Student: The target is a tetratricopeptide repeat protein from Azospirillum: LKAAIGSPTPSPAGNPPVADGDRAAALDACIALAERNRLDPVVHYRLGLLEEELGVGDPIAAFKRALYLDSDFALADYHLALAYWRRGKLAPAQRHFRNARATVAAHDATELVAEGGGLTVAELRSMIDLWFSGEEP

The starting minibinder is: NNEKKLLIIIDLIVIIYQKIDMLDPIYNHAMKKIKKAKKKGKKKKAKKIEKKVKKQYKKLKNSLMRRLDRFKKKMKKIAKK

This is the structural model for those sequences.
């Protein structure tokens, strides 16, 4: 617990926010939850987050399953775009950033984004816009 | 109960760390585009966009860092009792 909070979050192979054993246990639990709750988009989204952070599994497939179950899941689109971008897949990354932006455009700027930990629509929109920087509004 | 609350707070902290971790690469991506625009002779347009990007990056990073700090404080409070 203390290791999860006190650790900086460098690029991929650095000090993770949680101890490695705890992250492996979290992954196993999330896989089990996904198998028991195959129709819950949140469980697939969380699996994708852990897989991407740990560099294992298939986070793109997990985010896609979340979006299949809930096409209005802006954070799943956002993280799917990041996953494609990290793998050099610029075109799909752009598509999913655009999808996330379109989804949040239908919501009030002060509204909280589902699974965002208190993140507002305005904040998520700004994060997406940062990626498209160099494009005029 | 406190154990369940603590696990939820840890999940929120991890999510915020992931967002902060991706801001620097996204910012660098944007700065590369701006550098290309300057080389193509669009210096005034690129400088205007550069100022906007730096302001957006600073605002986002500060907001996420404040949220992280609040969650860390909340977690420490729950862990003490």
């Amino acid at each position: 617990l203390k290791a999860a909070i006190g650790s900086p979050t460098p690029s991929p192979a650095g000090n993770p926010p949680v101890a490695d054993g705890d992250r492996a246990a979290a992954l196993d639990a999330c896989i089990a939850l996904a198998e028991r709750n195959r129709l819950d988009p949140v469980v697939h989204y969380r699996l994708g987050l852990l897989e991407e952070e740990l560099g294992v599994g298939d986070p793109i497939a997990a985010f896609k399953r979340a979006l299949y179950l809930d096409s209005d899941f802006a954070l799943a689109d956002y993280h799917l775009a990041l996953a494609y971008w990290r793998r050099g897949k610029l075109a799909p990354a752009q598509r999913h950033f655009r999808n996330a932006r379109a989804t949040v455009a239908a919501h009030d700027a002060t509204e909280l984004v589902a699974e965002g930990g208190g993140l507002t629509v305005a904040e998520l929109r700004s994060m997406i816009d940062l990626w498209f920087s160099g494009e005029e509004p | 109960n406190n154990e369940k609350k603590l696990l939820i707070i840890i999940d929120l902290i991890v999510i915020i760390y992931q967002k902060i971790d991706m801001l620097d690469p996204i910012y660098n991506h944007a700065m590369k585009k701006i550098k290309k625009a300057k080389k193509k002779g669009k210096k005034k347009k690129a400088k205007k966009i550069e100022k906007k990007v730096k302001k957006q990056y600073k605002k986002l990073k500060n907001s996420l860092m404040r949220r992280l700090d609040r969650f860390k404080k909340k977690m420490k409070k729950i862990a003490k009792k």

Tutor: Every structure and binding outcome here is predicted from a modeled interface, not measured.

Student: How does L23F/F71Y look for binding? L23 is in the binder's first helix and F71 in its second, with no reliable starting pose to show their contacts.

Tutor: Unremarkable, with predicted binding about unchanged. The binder still has no convincing placement, so the starting design remains the baseline.

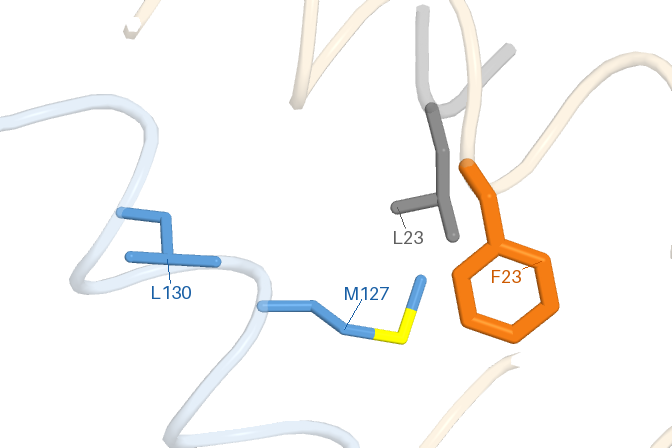
L23F near target M127 and L130, with the old side chain gray, the new one orange and target residues blue. Each close-up shows one of several predicted models, with close polar atoms joined by dashes; the discussion ignores those that don't recur across predictions.

Student: Could L60R, at a second-helix position whose contacts are also unknown, cost the binder some grip?

Tutor: Yes, the predicted grip loosens, and we keep leucine. A charged side chain replaces a hydrophobic one, but without a trustworthy pose the cause is unclear.

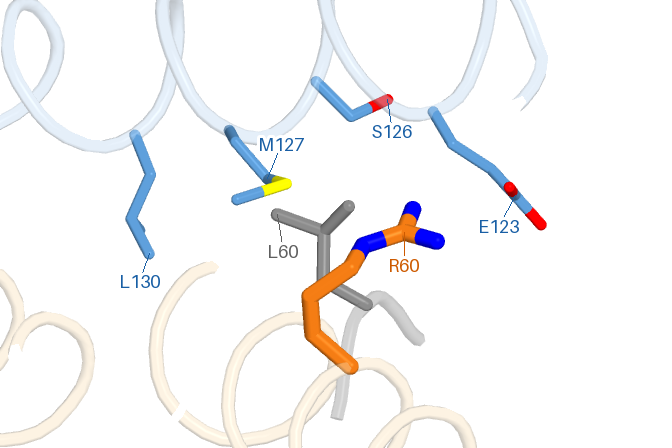
L60R with target E123, S126, M127 and L130.

Student: Does M22Q bind more tightly or more loosely? M22, in the first helix, has no dependable contacts to go on.

Tutor: More tightly in the model, making it the new baseline. A credible pose emerges, with Q22 hydrogen-bonding to target Y78 and resting against Y78 and L82. Glutamine has roughly methionine's reach but adds an amide, which may help fix the binder in place.

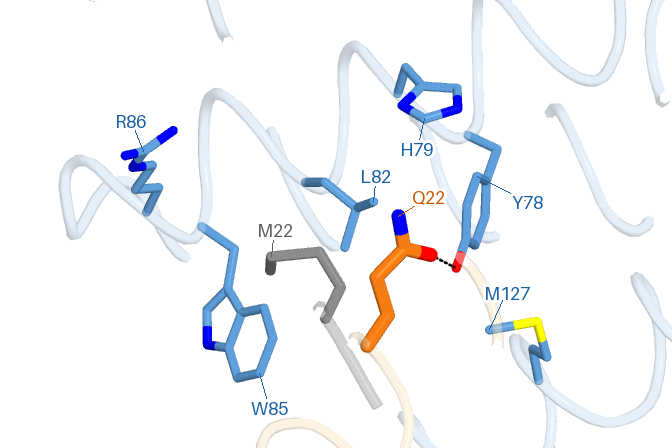
M22Q with target Y78, H79, L82 and W85.

Student: What happens with D11S/V14L/Y17L? None of these first-helix residues touches the target consistently.

Tutor: Predicted binding is roughly unchanged, so the baseline stays. The replacements find no lasting partners either, and binder K19 loses its packing against target Y78 at no apparent cost.

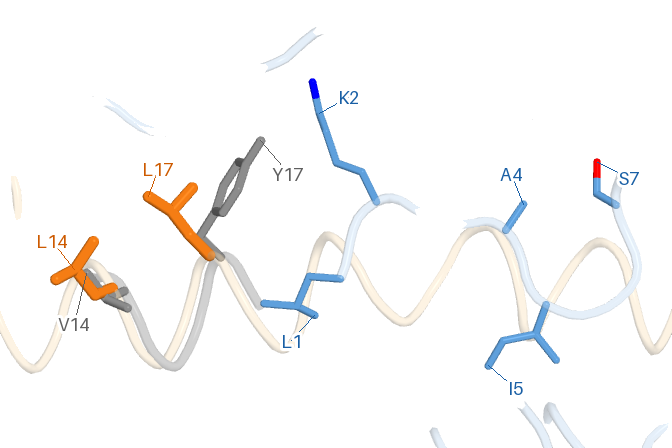
V14L and Y17L near target L1, K2, A4, I5 and S7.

Student: Does P25K/I34D tend to improve or spoil binding? In the first helix, P25 lies against target W85 and I34 against G134.

Tutor: It tends to spoil predicted binding, and we discard it. K25 only grazes W85, D34 has no stable partner, and binder I15, K19 and L23 lose contacts, though V53 gains target L130. Charged side chains probably suit these surfaces less well than nonpolar ones, but either mutation could be responsible.

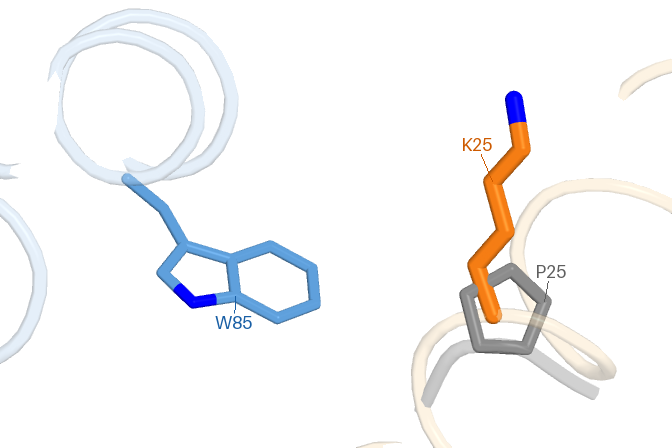
P25K beside target W85.

Student: How does K42H look? K42 sits in the loop between the binder's helices, without a regular target contact.

Tutor: Modeled binding is about the same, and the baseline stands. H42 meets target P137, while binder V53 reaches L130 and Q56 hydrogen-bonds to S126. Binder I34 leaves G134, however, so the gains may be small or offset.

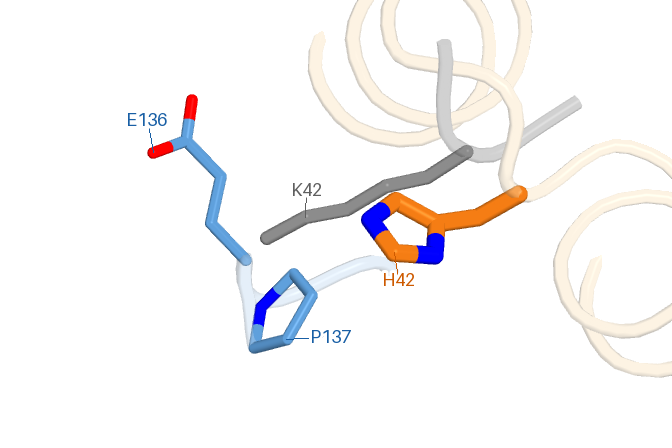
K42H with target E136 and P137.

Student: Could Q22S/H29M/K45L cost some grip? Q22 holds target Y78 and L82, first-helix H29 lies against W85 and W131, and second-helix K45 just brushes E136.

Tutor: Yes, the predicted grip loosens sharply, so we reject it. No reliable pose survives. Serine may be too short to reach Y78, and methionine offers the tryptophans no ring, but the three mutations' effects cannot be separated.

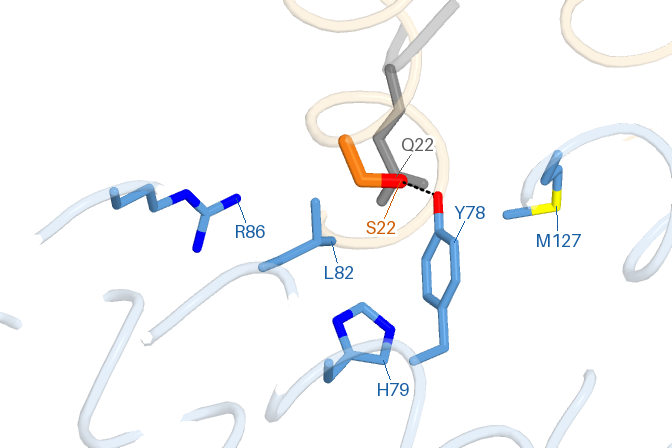
Q22S with target Y78, H79 and L82.

Student: Is I10M/D21E tighter or looser than the baseline? Both first-helix residues lack a steady target partner.

Tutor: Tighter by prediction, and both mutations carry forward. Neither new residue gains a partner, and binder I34 slips off target G134, so contacts do not explain it. Methionine and glutamate generally favor helices more than isoleucine and aspartate do, which might contribute.

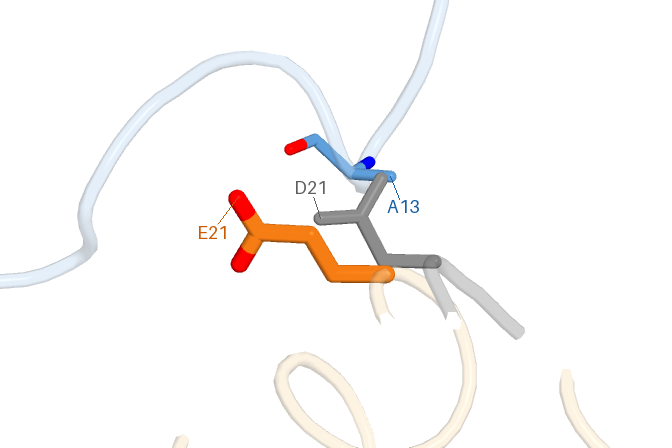
D21E near target A13.

Student: What happens if we go with L12D? This first-helix leucine rests on target G117, in a glycine-rich loop.

Tutor: Predicted binding improves, and this becomes the baseline. D12 still rests on G117, so no new contact accounts for the gain. A small polar residue may suit exposed backbone better, or the negative charge may help a very lysine-rich binder.

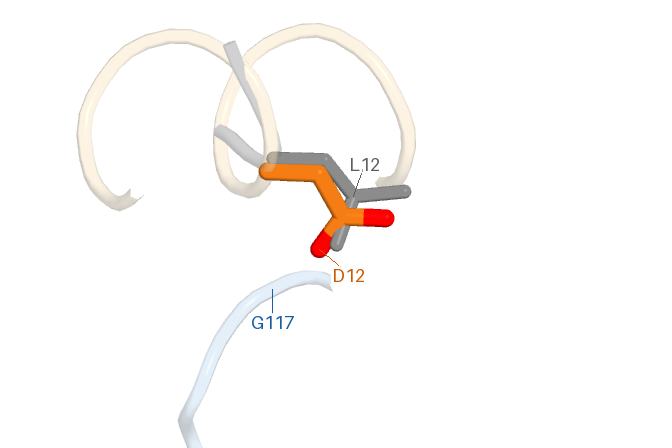
L12D beside target G117.

Student: Does H29L/R67I improve or spoil binding? H29 contacts target W85 and W131. R67, in the second helix, forms a salt bridge with target E123, packs against G118 and hydrogen-bonds to its backbone.

Tutor: It spoils predicted binding badly and is dropped. The pose shifts, L29 keeps only W85, and I67 lies against target G117 and L119 without arginine's polar bonds. The salt bridge to target R46 also passes from binder D11 to D12. Losing the ring, the arginine or both plausibly unseats the binder.

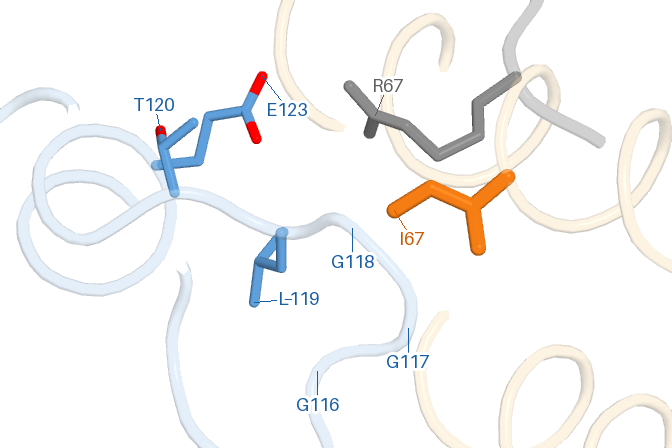
R67I with target G117, G118, L119 and E123.

Student: How does D11M/K42E look? In this baseline D11 forms a salt bridge with target R46, while K42 has no consistent partner.

Tutor: Very poor; computed binding deteriorates greatly, so neither is kept. M11 packs against target R46 and L50 but cannot pair charges, and E42 sits near the similarly negative target E136. The binder shifts, with D12 and I15 leaving the glycine-rich loop. Either charge change could matter, although D11S was tolerated in an earlier background without that bridge.

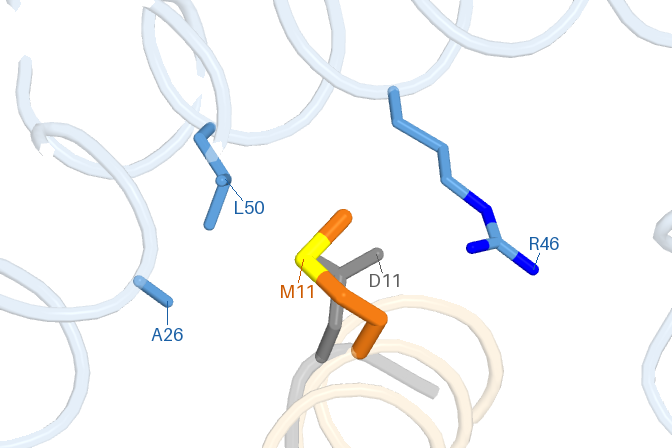
D11M with target A26, R46 and L50, the old binder laid onto the new pose.

Student: Could V14G/H29F cost some grip? V14 makes no lasting target contact, and H29 sits against target W85 and W131.

Tutor: No, the predicted grip tightens, giving a new baseline. F29 keeps both tryptophans, binder I26 now reaches W85 too, and G14 stays without a partner. A more hydrophobic ring probably suits this aromatic patch, though V14G may share the credit.

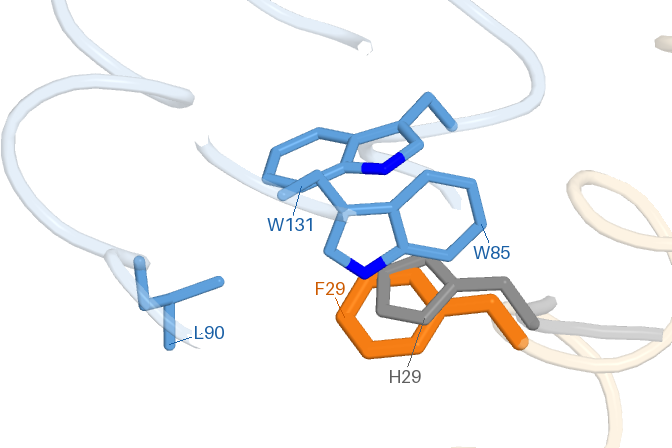
H29F with target W85, L90 and W131.

Student: Does L23Y/K45R bind more tightly or more loosely? L23 packs against target M127, and K45 currently has no steady partner.

Tutor: Far more loosely in the prediction, so the baseline stays. The binder no longer docks convincingly. Tyrosine might crowd M127 or bury its hydroxyl, but K45R cannot be excluded. The earlier L23F variant offers little guidance, since its baseline had no pose to lose.

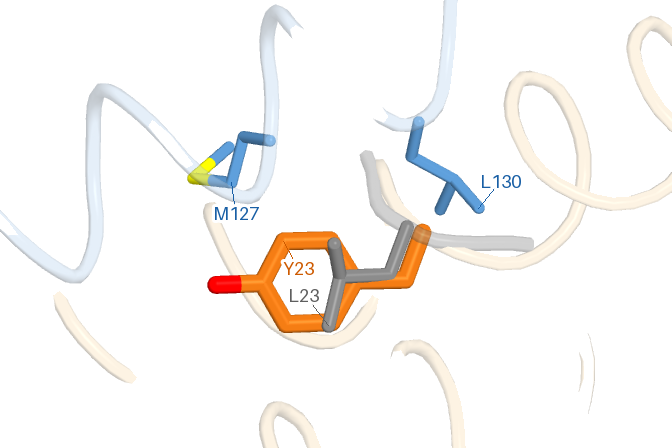
L23Y with target M127 and L130.

Student: What happens with K19T? This first-helix lysine lies along target Y78 and M127 and hydrogen-bonds to H79.

Tutor: Little; predicted binding is roughly unchanged, and we keep lysine. T19 retains only M127, the pose shifts, and binder Q22 stops packing against Y78 while V53 picks up target L130. The lysine's extra contacts seem dispensable, perhaps because the shift compensates.

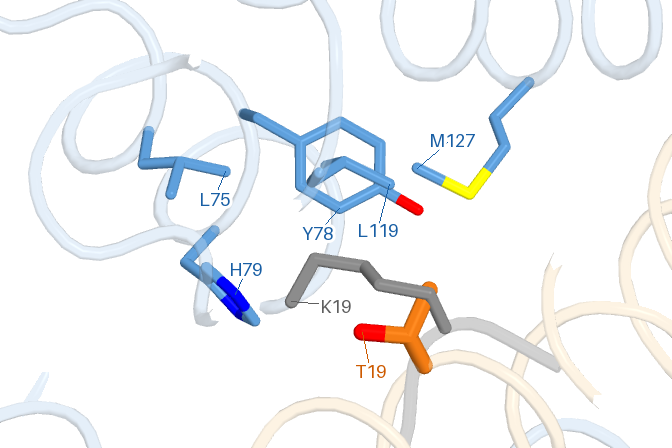
K19T with target Y78, H79 and M127.

Student: Does K43L/I49L/F71Y improve or spoil binding? In the second helix, K43 has no regular target contact, I49 skims target G134, and F71 rests on G117.

Tutor: It improves modeled binding, and all three carry forward. L43 remains without a partner, L49 settles against G134, and Y71 keeps its packing while hydrogen-bonding to the G117 backbone. That hydroxyl suits a loop with exposed backbone, but its share is uncertain, and L23F/F71Y brought no predicted gain before there was a pose.

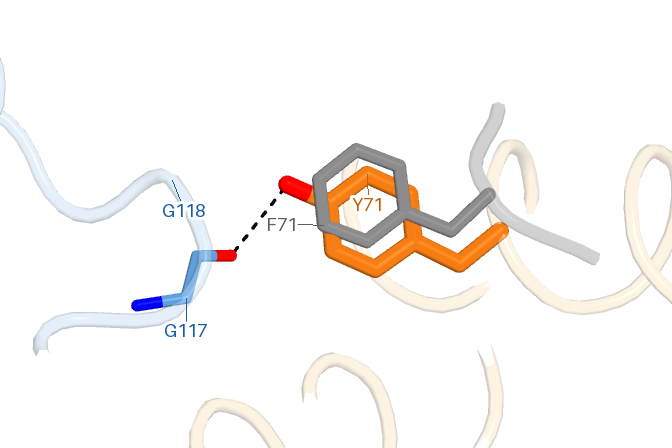
F71Y with target G117 and G118.

Student: How does K80A look? K80 is near the end of the second helix and does not engage the target.

Tutor: Unremarkable, with computed binding about level and the baseline retained. A80 makes no contact either, so the position is probably too remote to matter.

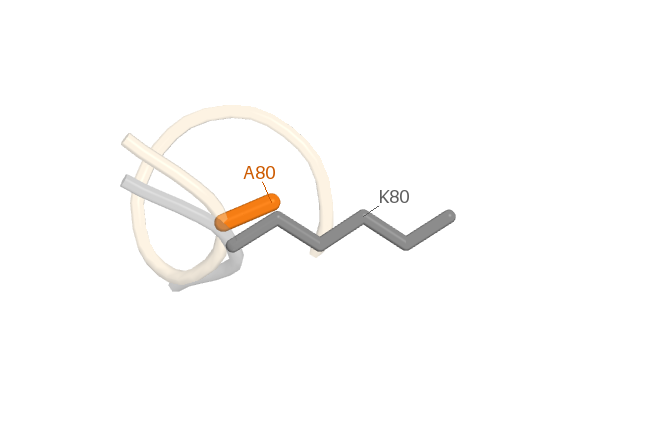
K80A, with the old binder laid onto the new pose and no target residue near enough to draw.

Student: Could M10E/K32G cost some grip? Neither first-helix residue has a persistent target contact.

Tutor: No, the predicted grip stays about as before, and so does the baseline. Neither replacement finds a partner. Binder Q56 gains target L130, while binder A30, K42 and L49 lose target S133, E136 and G134, respectively. That suggests these contacts near the target's tail contribute little.

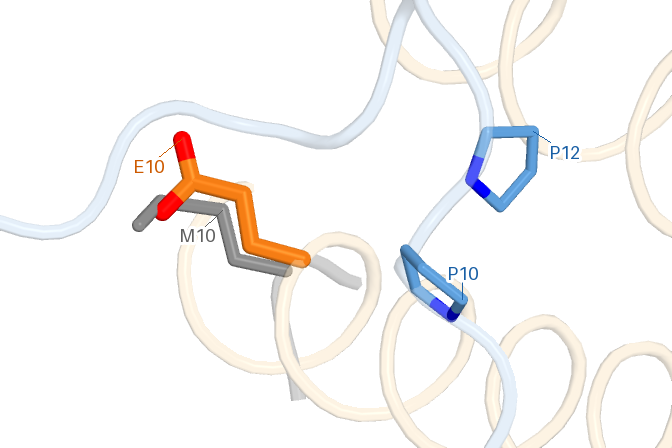
M10E near target P10 and P12.

Student: Which design is best overall?

Tutor: The K43L/I49L/F71Y variant, which also carries M22Q, I10M/D21E, L12D and V14G/H29F. It has a confidently modeled interface and is predicted to bind far better than the start: NNEKKLLIIMDDIGIIYQKIEQLDPIYNFAMKKIKKAKKKGKLKKAKKLEKKVKKQYKKLKNSLMRRLDRYKKKMKKIAKK

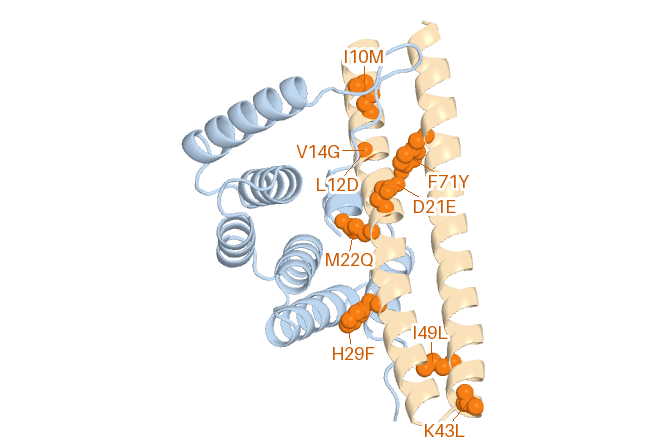
The final complex, with the target pale blue, the binder pale orange and side chains that differ from the start as orange spheres.

Student: What does this target want from a binder?

Tutor: The predictions favor nonpolar packing on its helices, flanked by polar anchors. Binder P25, I26 and F29 cover the patch around target W85 and W131, where a ring at 29 appears preferable. Binder L23, Y57 and L60 cover the surface around target M127 and L130. Glutamine at binder position 22, hydrogen-bonding to target Y78, and aspartate at 12, beside target G117, have the clearest support, since each helped as a single mutation.

At the target's glycine-rich loop, the models favor I15 and I16 for packing and Y71 for a backbone hydrogen bond. They also favor matched charges, with binder R67 facing target E123 and binder D11 facing target R46. Binder positions 19 and 80 look more forgiving.

The predictions argue against arginine at binder position 60. More tentatively, because these mutations came in groups, they discourage charges at 25 and 34, serine at 22, tyrosine at 23, nonaromatic residues at 29, a negative charge near target E136, and giving up the salt bridges at 11 and 67.